# Editing a nanobody against a Peniophora DUF6593 protein

The starting design is a 114-residue nanobody (VHH), modelled against a DUF6593 domain-containing protein from an unclassified Peniophora. The target sequence may represent just one domain of that protein.

Target: MRLIFSSDYLTDTVLLDDQNRQIYATTSSTFERHTEVLKFGYEGPSNLATVNFHNWSPDTIVMGGQELEAKAYLGKPSWLSSRRVFTAANGTAYEWNPEAIGNTWTLSFLNGPEVGRSHSRSLGLIGPNKHPPYLEFSDDPRVLGSLDELVVTYVYLRIRQEKQRRNRRNNALQ

Starting nanobody: QVQLVESGGGLVQVGGSLRLSCVVSGSISYPGLMGWYRQAPGKRREMVADILTAGYAIYAGSVKGRFTISRDNAKKTSYLQMNNVKPEDTGVYYCRLLQTSDYWGQGTQVTVSS

This is the structural model for those sequences.
Amino acid sequence: MRLIFSSDYLTDTVLLDDQNRQIYATTSSTFERHTEVLKFGYEGPSNLATVNFHNWSPDTIVMGGQELEAKAYLGKPSWLSSRRVFTAANGTAYEWNPEAIGNTWTLSFLNGPEVGRSHSRSLGLIGPNKHPPYLEFSDDPRVLGSLDELVVTYVYLRIRQEKQRRNRRNNALQ
Amino acid sequence: QVQLVESGGGLVQVGGSLRLSCVVSGSISYPGLMGWYRQAPGKRREMVADILTAGYAIYAGSVKGRFTISRDNAKKTSYLQMNNVKPEDTGVYYCRLLQTSDYWGQGTQVTVSS
């Protein structure tokens, strides 16, 4: 299964399936303090989750009428790890793993095989044909049954990663 | 408290044009998704168009190419430009703002006459 981004901005994009149907969308506040993740249903979009970013308090994710602390929901396997582990509502445990260089994240079953991956925009210069950014997920029923949470966690992790990179750059310029 | 106020509804001839406006008032911290929805007598409410903060627009197949949604974030306003209207476009048009909460206007009647 693929989810194709309509823009390069994770904070203001639609996610489309291979049939060009709108499945999810994101919108964000000024300064990206709040990002809404929306899900398209039969009667149009609804709020799936709200991701709240803070400078001096823990980030939170509001989903299913519950406010979750992001660090409690997406745990690190060790103090120094860049990996994040979570258990979806269907009981399936996953691990998100950032590549050391670039923007790619891979998803695996916890202690299991890779079941998803992000893909950066390809301009078609060398290697694969030109394509927009997209997410790729296994068609395994456990993964498809977790899709909402996989999208929410990816959006959170990638936006947090971009905010952290921005902060490091700004500190280096001072 | 957030309030959505639609304007611009009324009677329009088949093939004509009409522009709807929706102003959001009250204390909101961020703009969210804005949209236009409609309900004809005896039918379910349906999406007409949605627009993301930066202007990415989504249209129902029945209005694509005829209607245009736009927004002015500084004025907290969305617009629906309705061109080449058809009798099936008749209904009550509702403005929507979707963020963490889901806000709706009271609706404005659009009637397409032959």
């Amino acid at each position: 299964m693929r989810l194709i981004f309509s823009s390069d901005y994770l904070t203001d994009t639609v996610l489309l399936d291979d049939q060009n149907r709108q499945i999810y969308a994101t919108t964000s506040s000024t300064f990206e303090r709040h990002t809404e993740v929306l899900k398209f249903g039969y009667e149009g979009p609804s709020n799936l989750a709200t991701v709240n970013f803070h400078n001096w308090s823990p980030d939170t994710i509001v989903m299913g009428g519950q406010e979750l602390e992001a660090k409690a929901y997406l745990g690190k396997p060790s103090w120094l790890s860049s990996r994040r582990v979570f258990t979806a509502a269907n009981g399936t445990a996953y691990e998100w793993n950032p590549e050391a260089i670039g923007n790619t994240w891979t998803l695996s079953f916890l202690n299991g095989p890779e079941v998803g991956r992000s893909h950066s925009r390809s301009l078609g210069l060398i290697g694969p044909n030109k394509h927009p950014p997209y997410l790729e997920f296994s068609d395994d029923p456990r993964v498809l049954g977790s899709l909402d949470e996989l999208v929410v966690t990816y959006v959170y992790l990638r936006i947090r990663q971009e905010k952290q990179r921005r902060n490091r750059r700004n500190n280096a310029l001072q | 408290q957030v309030q959505l106020v639609e304007s611009g509804g009324g009677l329009v001839q088949v093939g004509g044009s009409l522009r709807l406006s929706c102003v959001v008032s009250g204390s909101i911290s961020y703009p969210g998704l804005m949209g236009w929805y409609r309900q004809a007598p005896g039918k379910r409410r349906e999406m007409v168009a949605d627009i993301l903060t930066a202007g990415y627009a989504i249209y129902a197949g029945s209005v694509k190419g005829r209607f245009t949604i736009s927004r002015d974030n500084a004025k907290k306003t969305s617009y629906l430009q309705m061109n080449n209207v058809k009798p099936e476009d008749t209904g009550v048009y509702y403005c929507r703002l979707l963020q963490t909460s889901d806000y709706w206007g009271q609706g404005t009647q659009v009637t397409v006459s032959s």

All structures and binding effects described here are predicted by computation, and none has been measured. Residues are numbered sequentially along each chain, without an antibody numbering scheme.

The nanobody lays its three binding loops, the CDRs, across the target's strands and adjoining loops. In CDR1, Tyr30 lies against target Ser29, His34 and Glu36, while Leu33 meets target Leu38 and Pro45. In CDR2, Leu52, Thr53 and Ala54 gather around target Asp12, and Tyr56 and Ile58 flank target Val14. CDR3 adds Leu98 to the target's Leu38 and Pro45 patch, with hydrogen bonds from Arg96, Gln99 and Thr100 nearby.

Each mutant is made from, and compared with, the best design so far, called the parent sequence. Edits always refer to the nanobody.

1. Y30P+L52W+Y56W makes the modelled interface deteriorate sharply. The mutant cannot be placed reliably on the target, so its new contacts are unknown. Proline cannot supply Tyr30's hydrogen bond to target Glu36, and the tryptophans may crowd CDR2 where it meets target Asp12, Thr13 and Val14. Any of the three could be responsible.

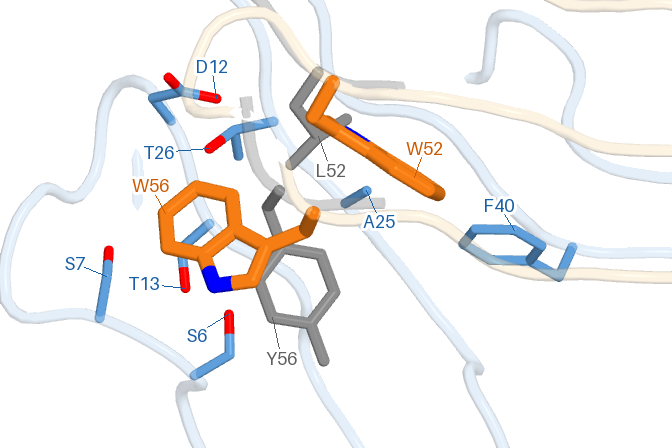
L52W and Y56W near target Ser6, Asp12 and Thr13, with old side chains in gray, new ones in orange and target residues in blue. Throughout, dashed lines are the polar contacts of just the one model drawn; the text follows the consensus of the predictions, so the two can differ.

2. S29R+A54K is expected to be a much stronger binder and becomes the parent sequence. Binder Ser29 had no lasting contact, whereas arginine reaches target His34 and forms a salt bridge with Glu36. Lys54 keeps alanine's backbone hydrogen bond to target Asp12 and extends to Tyr9. Binder Thr53 gains hydrogen bonds to target Thr27 and Ser28, although Tyr30 loses much of its hold. Long, positive side chains plausibly suit these acidic surroundings, but neither edit can be credited alone.

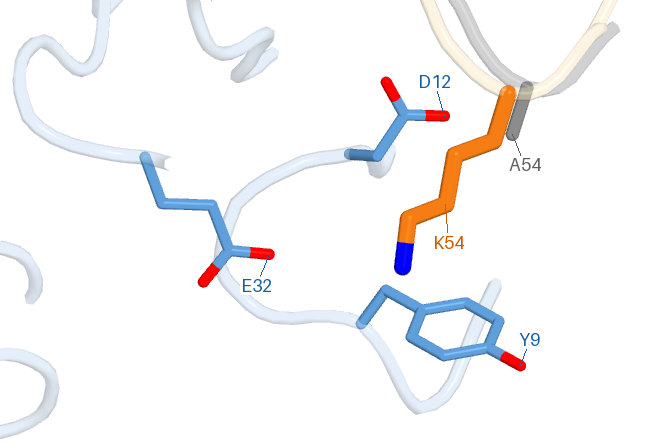
A54K beside target Tyr9, Asp12 and Glu32.

3. With L52N+G55Y+Y56L, the modelled interface deteriorates badly. No dependable binding position emerges to explain why. The edits make Leu52 polar beside target Asp12 and Thr13, put a large ring in place of a flexible glycine, and remove the ring lying against target Ser6 and Val14. Together they may disturb the shape of CDR2.

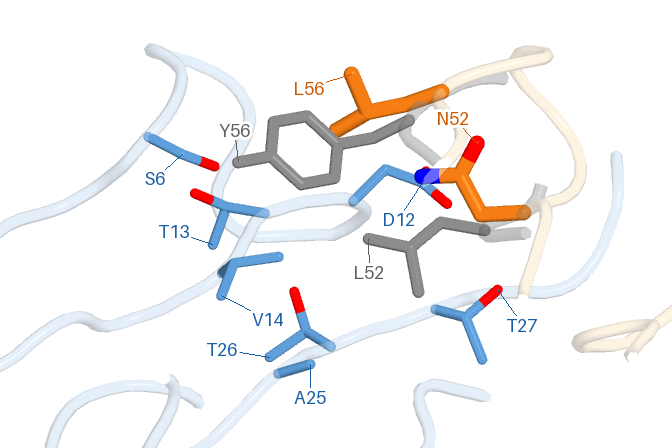
L52N and Y56L with target Ser6, Asp12, Thr13 and Val14.

4. D50L+T53N+Q99N improves the modelled interface, and all three edits are carried forward. Asp50 touched target Pro45, and leucine reaches Phe40 as well, replacing a charge with a hydrocarbon beside two nonpolar residues. Asn53 retains most of threonine's hydrogen bonding, and Asn99 keeps glutamine's contacts with target Glu36 and Asn47. Binder Leu52 gains contact with target Thr27, while Arg29 loses its salt bridge. The extra hydrophobic contact is an attractive explanation, though this mutant does not isolate it.

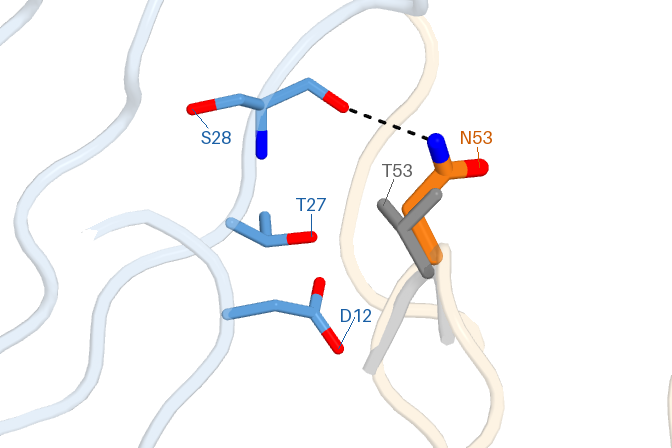
T53N among target Asp12, Thr27 and Ser28.

5. L52F+N53I is expected to be a much weaker binder. Phenylalanine sits differently from leucine, trading target Thr13 and Thr27 for Val14 and Ala25. Ile53 keeps the backbone bond to target Asp12 but loses the bonds to Thr27 and Ser28. Binder Leu33 and Leu98 also lose some contact, suggesting that added bulk or lost polarity in CDR2 unsettles the wider interface.

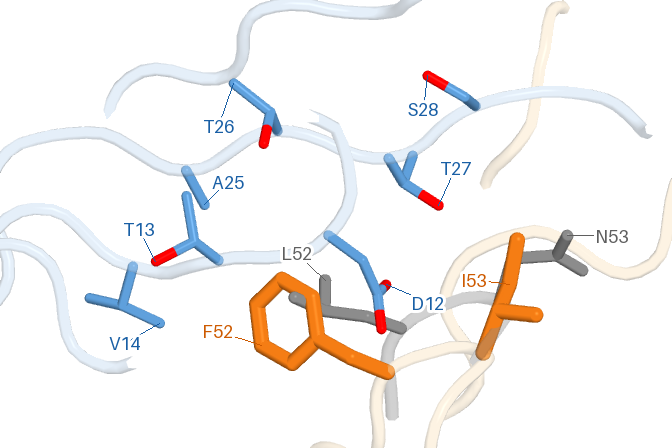
L52F and N53I near target Asp12, Val14, Ala25, Thr27 and Ser28.

6. P31T+T100I leaves the modelled interface about the same, so the parent sequence stays. Thr31 only grazes target Ser29, against which proline rested. In CDR3, Ile100 gives up a backbone hydrogen bond to target Glu36 and settles against target Thr50 and Val62. The new nonpolar contact may roughly repay those losses.

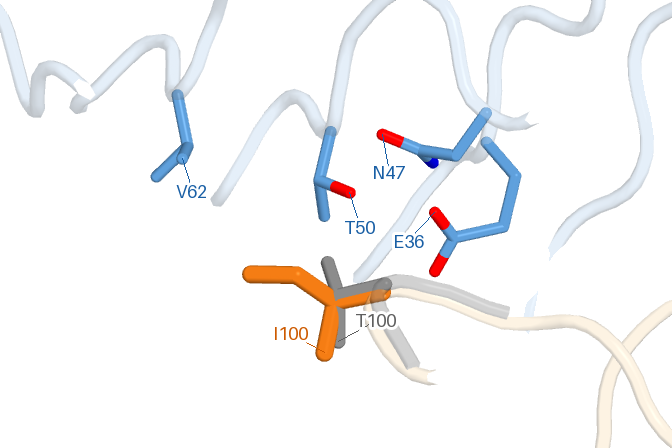
T100I with target Glu36, Asn47, Thr50 and Val62.

7. After K54R+L98N, the modelled interface deteriorates greatly. Arg54 looks favorable locally, adding a salt bridge to target Asp12 and contact with Tyr9. However, Leu98 had fitted against target Leu38, Pro45 and Ser46, and asparagine hardly reaches the surface. Binder Asn53 also loses its backbone bond to target Thr27. Uncovering the hydrophobic patch is the likelier cause, and a new salt bridge does not rescue the pair.

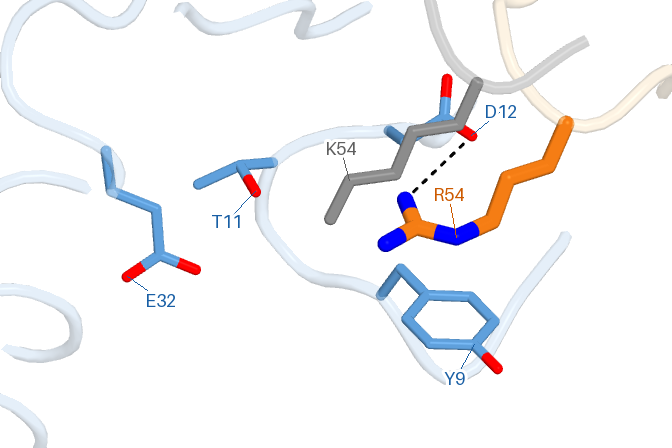
K54R near target Tyr9, Thr11, Asp12 and Glu32.

8. I58L makes no appreciable difference to predicted binding and is not kept. Like isoleucine, leucine contacts target Val14 and Phe40, and it also reaches Gln22. Binder Lys54 picks up a hydrogen bond to target Thr11. The two isomers appear to do much the same job, despite the added contacts.

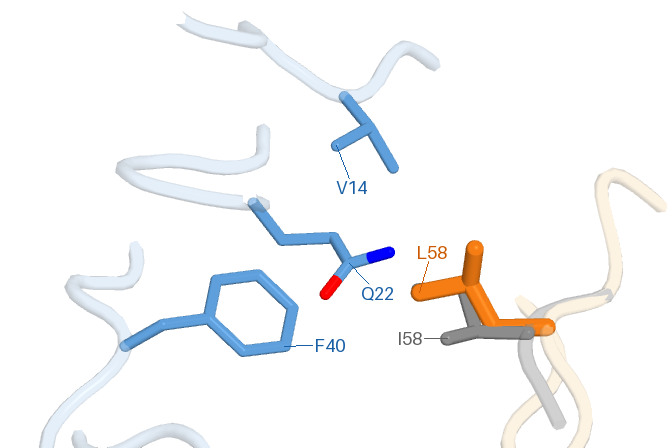
I58L beside target Val14, Gln22 and Phe40.

9. L50D+N53S+Y56E is expected to bind about as well as the parent sequence, which is retained. Asp50 loses leucine's contact with target Phe40. Ser53 still hydrogen-bonds to target Asp12, Thr27 and Ser28, as a small polar residue can. Glu56 preserves the hydrogen bond to target Ser6 but lacks the ring's contact with Val14. Unless the edits offset one another, neither Leu50 nor Tyr56 is essential, which cautions against crediting leucine alone for mutant 4.

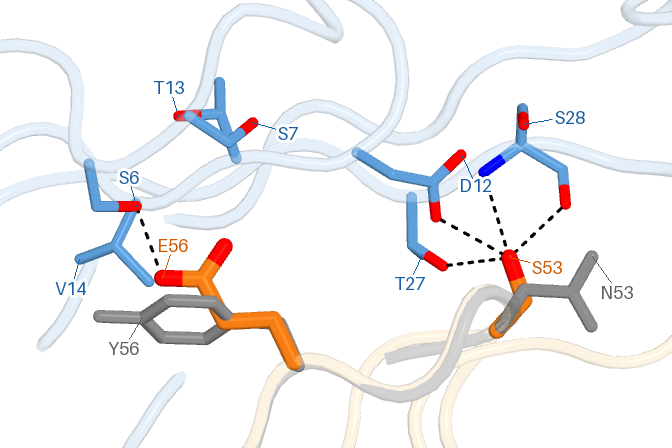
N53S and Y56E with target Ser6, Asp12, Val14, Thr27 and Ser28.

10. With P31S, the modelled interface improves, giving a new parent sequence. Serine rests against target Ser29 just as proline did, and the differences lie elsewhere. Binder Arg29 regains target His34 and the Glu36 salt bridge, and framework Arg44 forms a hydrogen bond to target Tyr42. Meanwhile, binder Tyr30 leaves His34, and Thr100 loses its backbone bond to Glu36. Removing proline's rigid ring may let CDR1 settle more favorably, although threonine here brought no gain when paired with T100I.

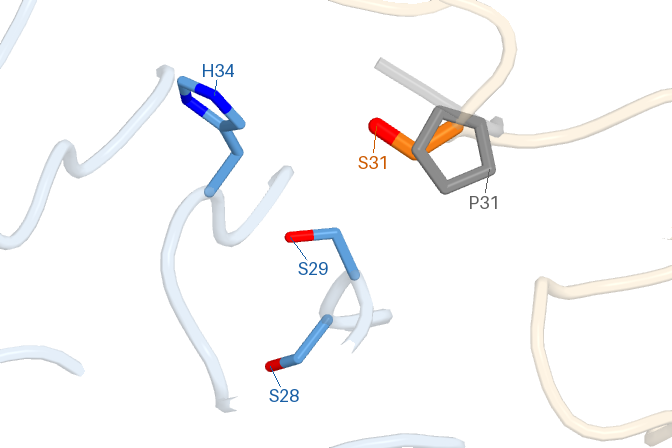
P31S near target Ser28, Ser29 and His34.

11. L52M+N99H is expected to be a far weaker binder. Methionine keeps target Asp12 and Thr13 but exchanges Thr27 for Val14. His99 loses the backbone hydrogen bond to target Asn47 and only brushes Glu36. In CDR1, Arg29 and Ser31 lose their contacts too. Either a poorer fit by the unbranched methionine or displacement by the histidine ring could have shifted the loops.

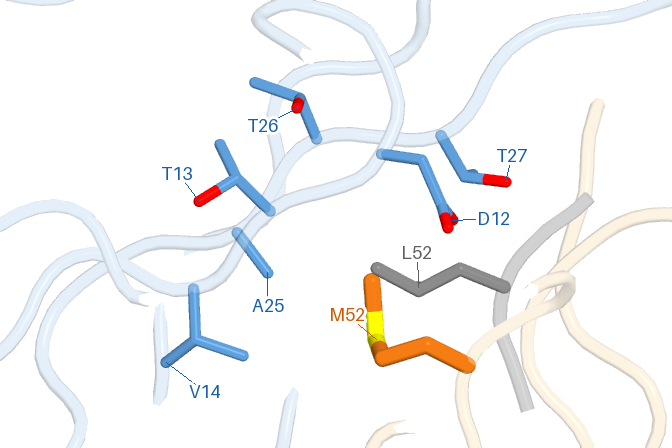
L52M among target Asp12, Thr13, Val14 and Thr27.

12. L33F alone makes the modelled interface deteriorate steeply. Phenylalanine touches the same target residues as leucine, Leu38 and Pro45, but hydrogen bonds disappear elsewhere: from binder Arg44, Asn53 and Gly55 to target Tyr42, Thr27 and Asp12, respectively. The larger ring probably acts as a wedge, so size seems to matter here as well as hydrophobicity.

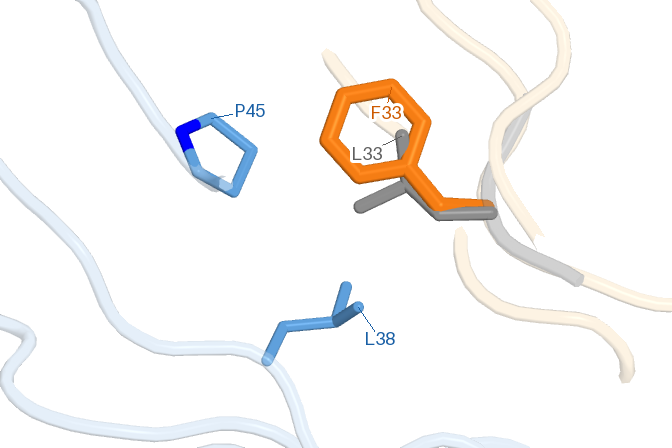
L33F against target Leu38 and Pro45.

13. R29W+L33I+R96Y yields what is expected to be a much weaker binder. Trp29 finds no stable partner in place of target His34 and Glu36. Ile33 keeps target Leu38 but loses Pro45, and Tyr96 lacks arginine's hydrogen bond to that proline's backbone. Binder Arg44 swaps its bond to target Tyr42 for a salt bridge with Glu43. Each edit removes something, so the cost cannot be assigned to just one.

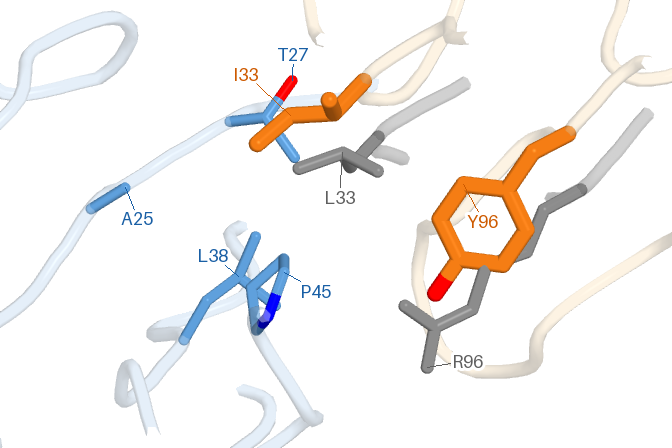
L33I and R96Y with target Ala25, Thr27, Leu38 and Pro45.

14. I58L, now in the parent sequence carrying Ser31, again leaves predicted binding essentially unchanged and is not adopted. Contact moves from target Val14 to Phe40, and binder Thr100 recovers its backbone bond to target Glu36. This nonpolar spot seems to accept either branching pattern.

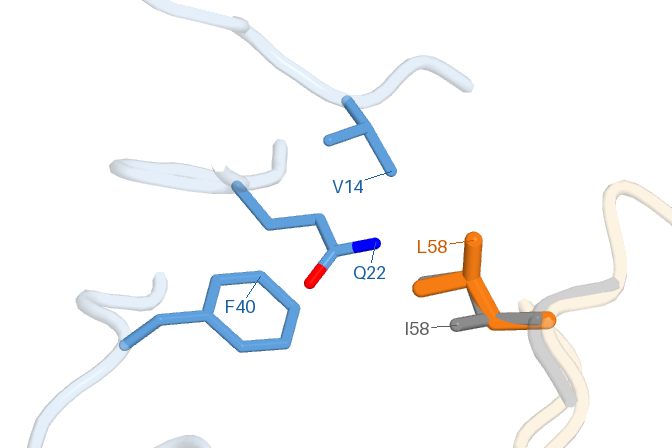
I58L in the Ser31 nanobody, near target Val14, Gln22 and Phe40.

15. With R96Y on its own, the modelled interface deteriorates. Arginine's long, flexible side chain donated a hydrogen bond to the backbone of target Pro45, which tyrosine merely skims. Binder Leu50 also loses target Phe40, and CDR2 loses bonds to target Thr27 and Asp12. The penalty is smaller than in mutant 13, suggesting that R29W, L33I or both added to the damage there.

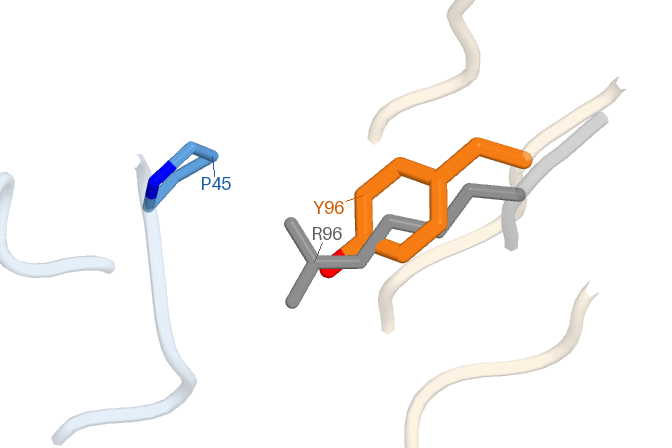
R96Y beside target Pro45.

16. R29S+N53S+Y56I is expected to be a weaker binder. Binder Ser29 no longer reaches target His34 or Glu36. Ile56 makes only glancing contact where tyrosine lay across target Ser6, Ser7, Asp12 and Val14, and the hydrogen bonds to Ser6 and Asp12 go. Ser53 preserves asparagine's hydrogen bonds, so the other two edits are the likelier causes. Unlike the glutamate in mutant 9, isoleucine has no polar group to offer target Ser6.

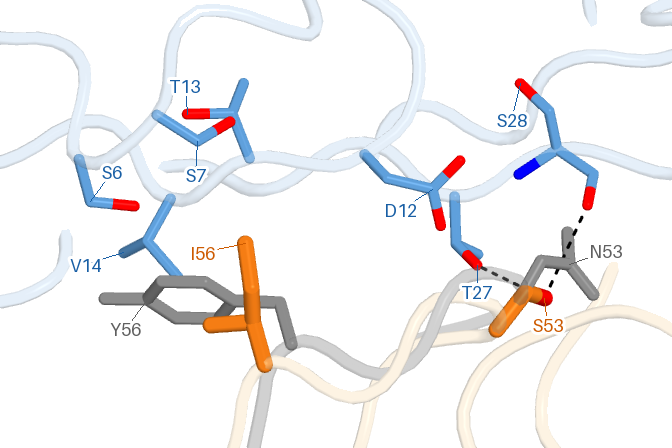
N53S and Y56I near target Ser6, Ser7, Asp12, Val14, Thr27 and Ser28.

The best design is mutant 10, which carries S29R+P31S+D50L+T53N+A54K+Q99N. It is expected to be a much stronger binder than the starting nanobody, and its interface is predicted with confidence.

Final nanobody: QVQLVESGGGLVQVGGSLRLSCVVSGSIRYSGLMGWYRQAPGKRREMVALILNKGYAIYAGSVKGRFTISRDNAKKTSYLQMNNVKPEDTGVYYCRLLNTSDYWGQGTQVTVSS

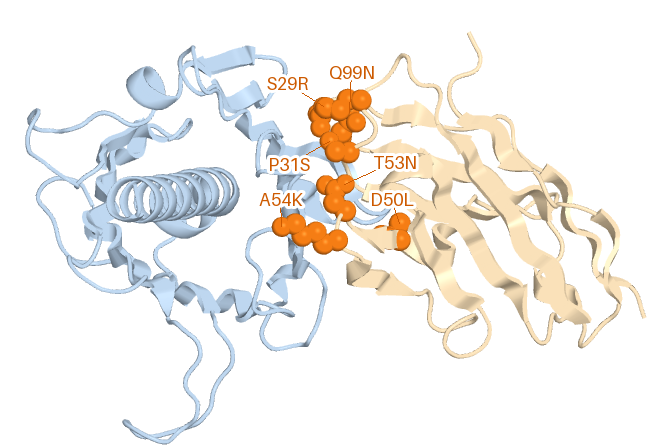
The whole final complex, with the target in pale blue, the nanobody in pale orange and side chains that differ from the start as orange spheres.

The predictions favor a closely fitted hydrophobic center, with binder Leu33 and Leu98 covering target Leu38 and Pro45, and Arg96 bonding to the Pro45 backbone. Single edits argue against phenylalanine at 33 and tyrosine at 96, while the case against a polar residue at 98 rests on a paired edit. Leu52, beside target Asp12, Thr13 and Thr27, also looks worth keeping: every mutant that replaced it fared much worse, though none changed it alone.

Around that center, the models favor polar partners. Binder position 53 suits a small hydrogen-bonding residue facing target Thr27 and Ser28, position 56 a side chain that can bond to target Ser6, and position 99 an amide residue that preserves the backbone bond to target Asn47. Arg29 and Lys54 help as a pair near target Glu36 and Asp12, and serine is preferred to proline at 31. Position 58 accepts either isoleucine or leucine, and 50 and 100 appear to have some latitude. Above all, the predictions argue against crowding the central leucine sites or giving up their hydrophobic contacts, even when a new salt bridge forms elsewhere.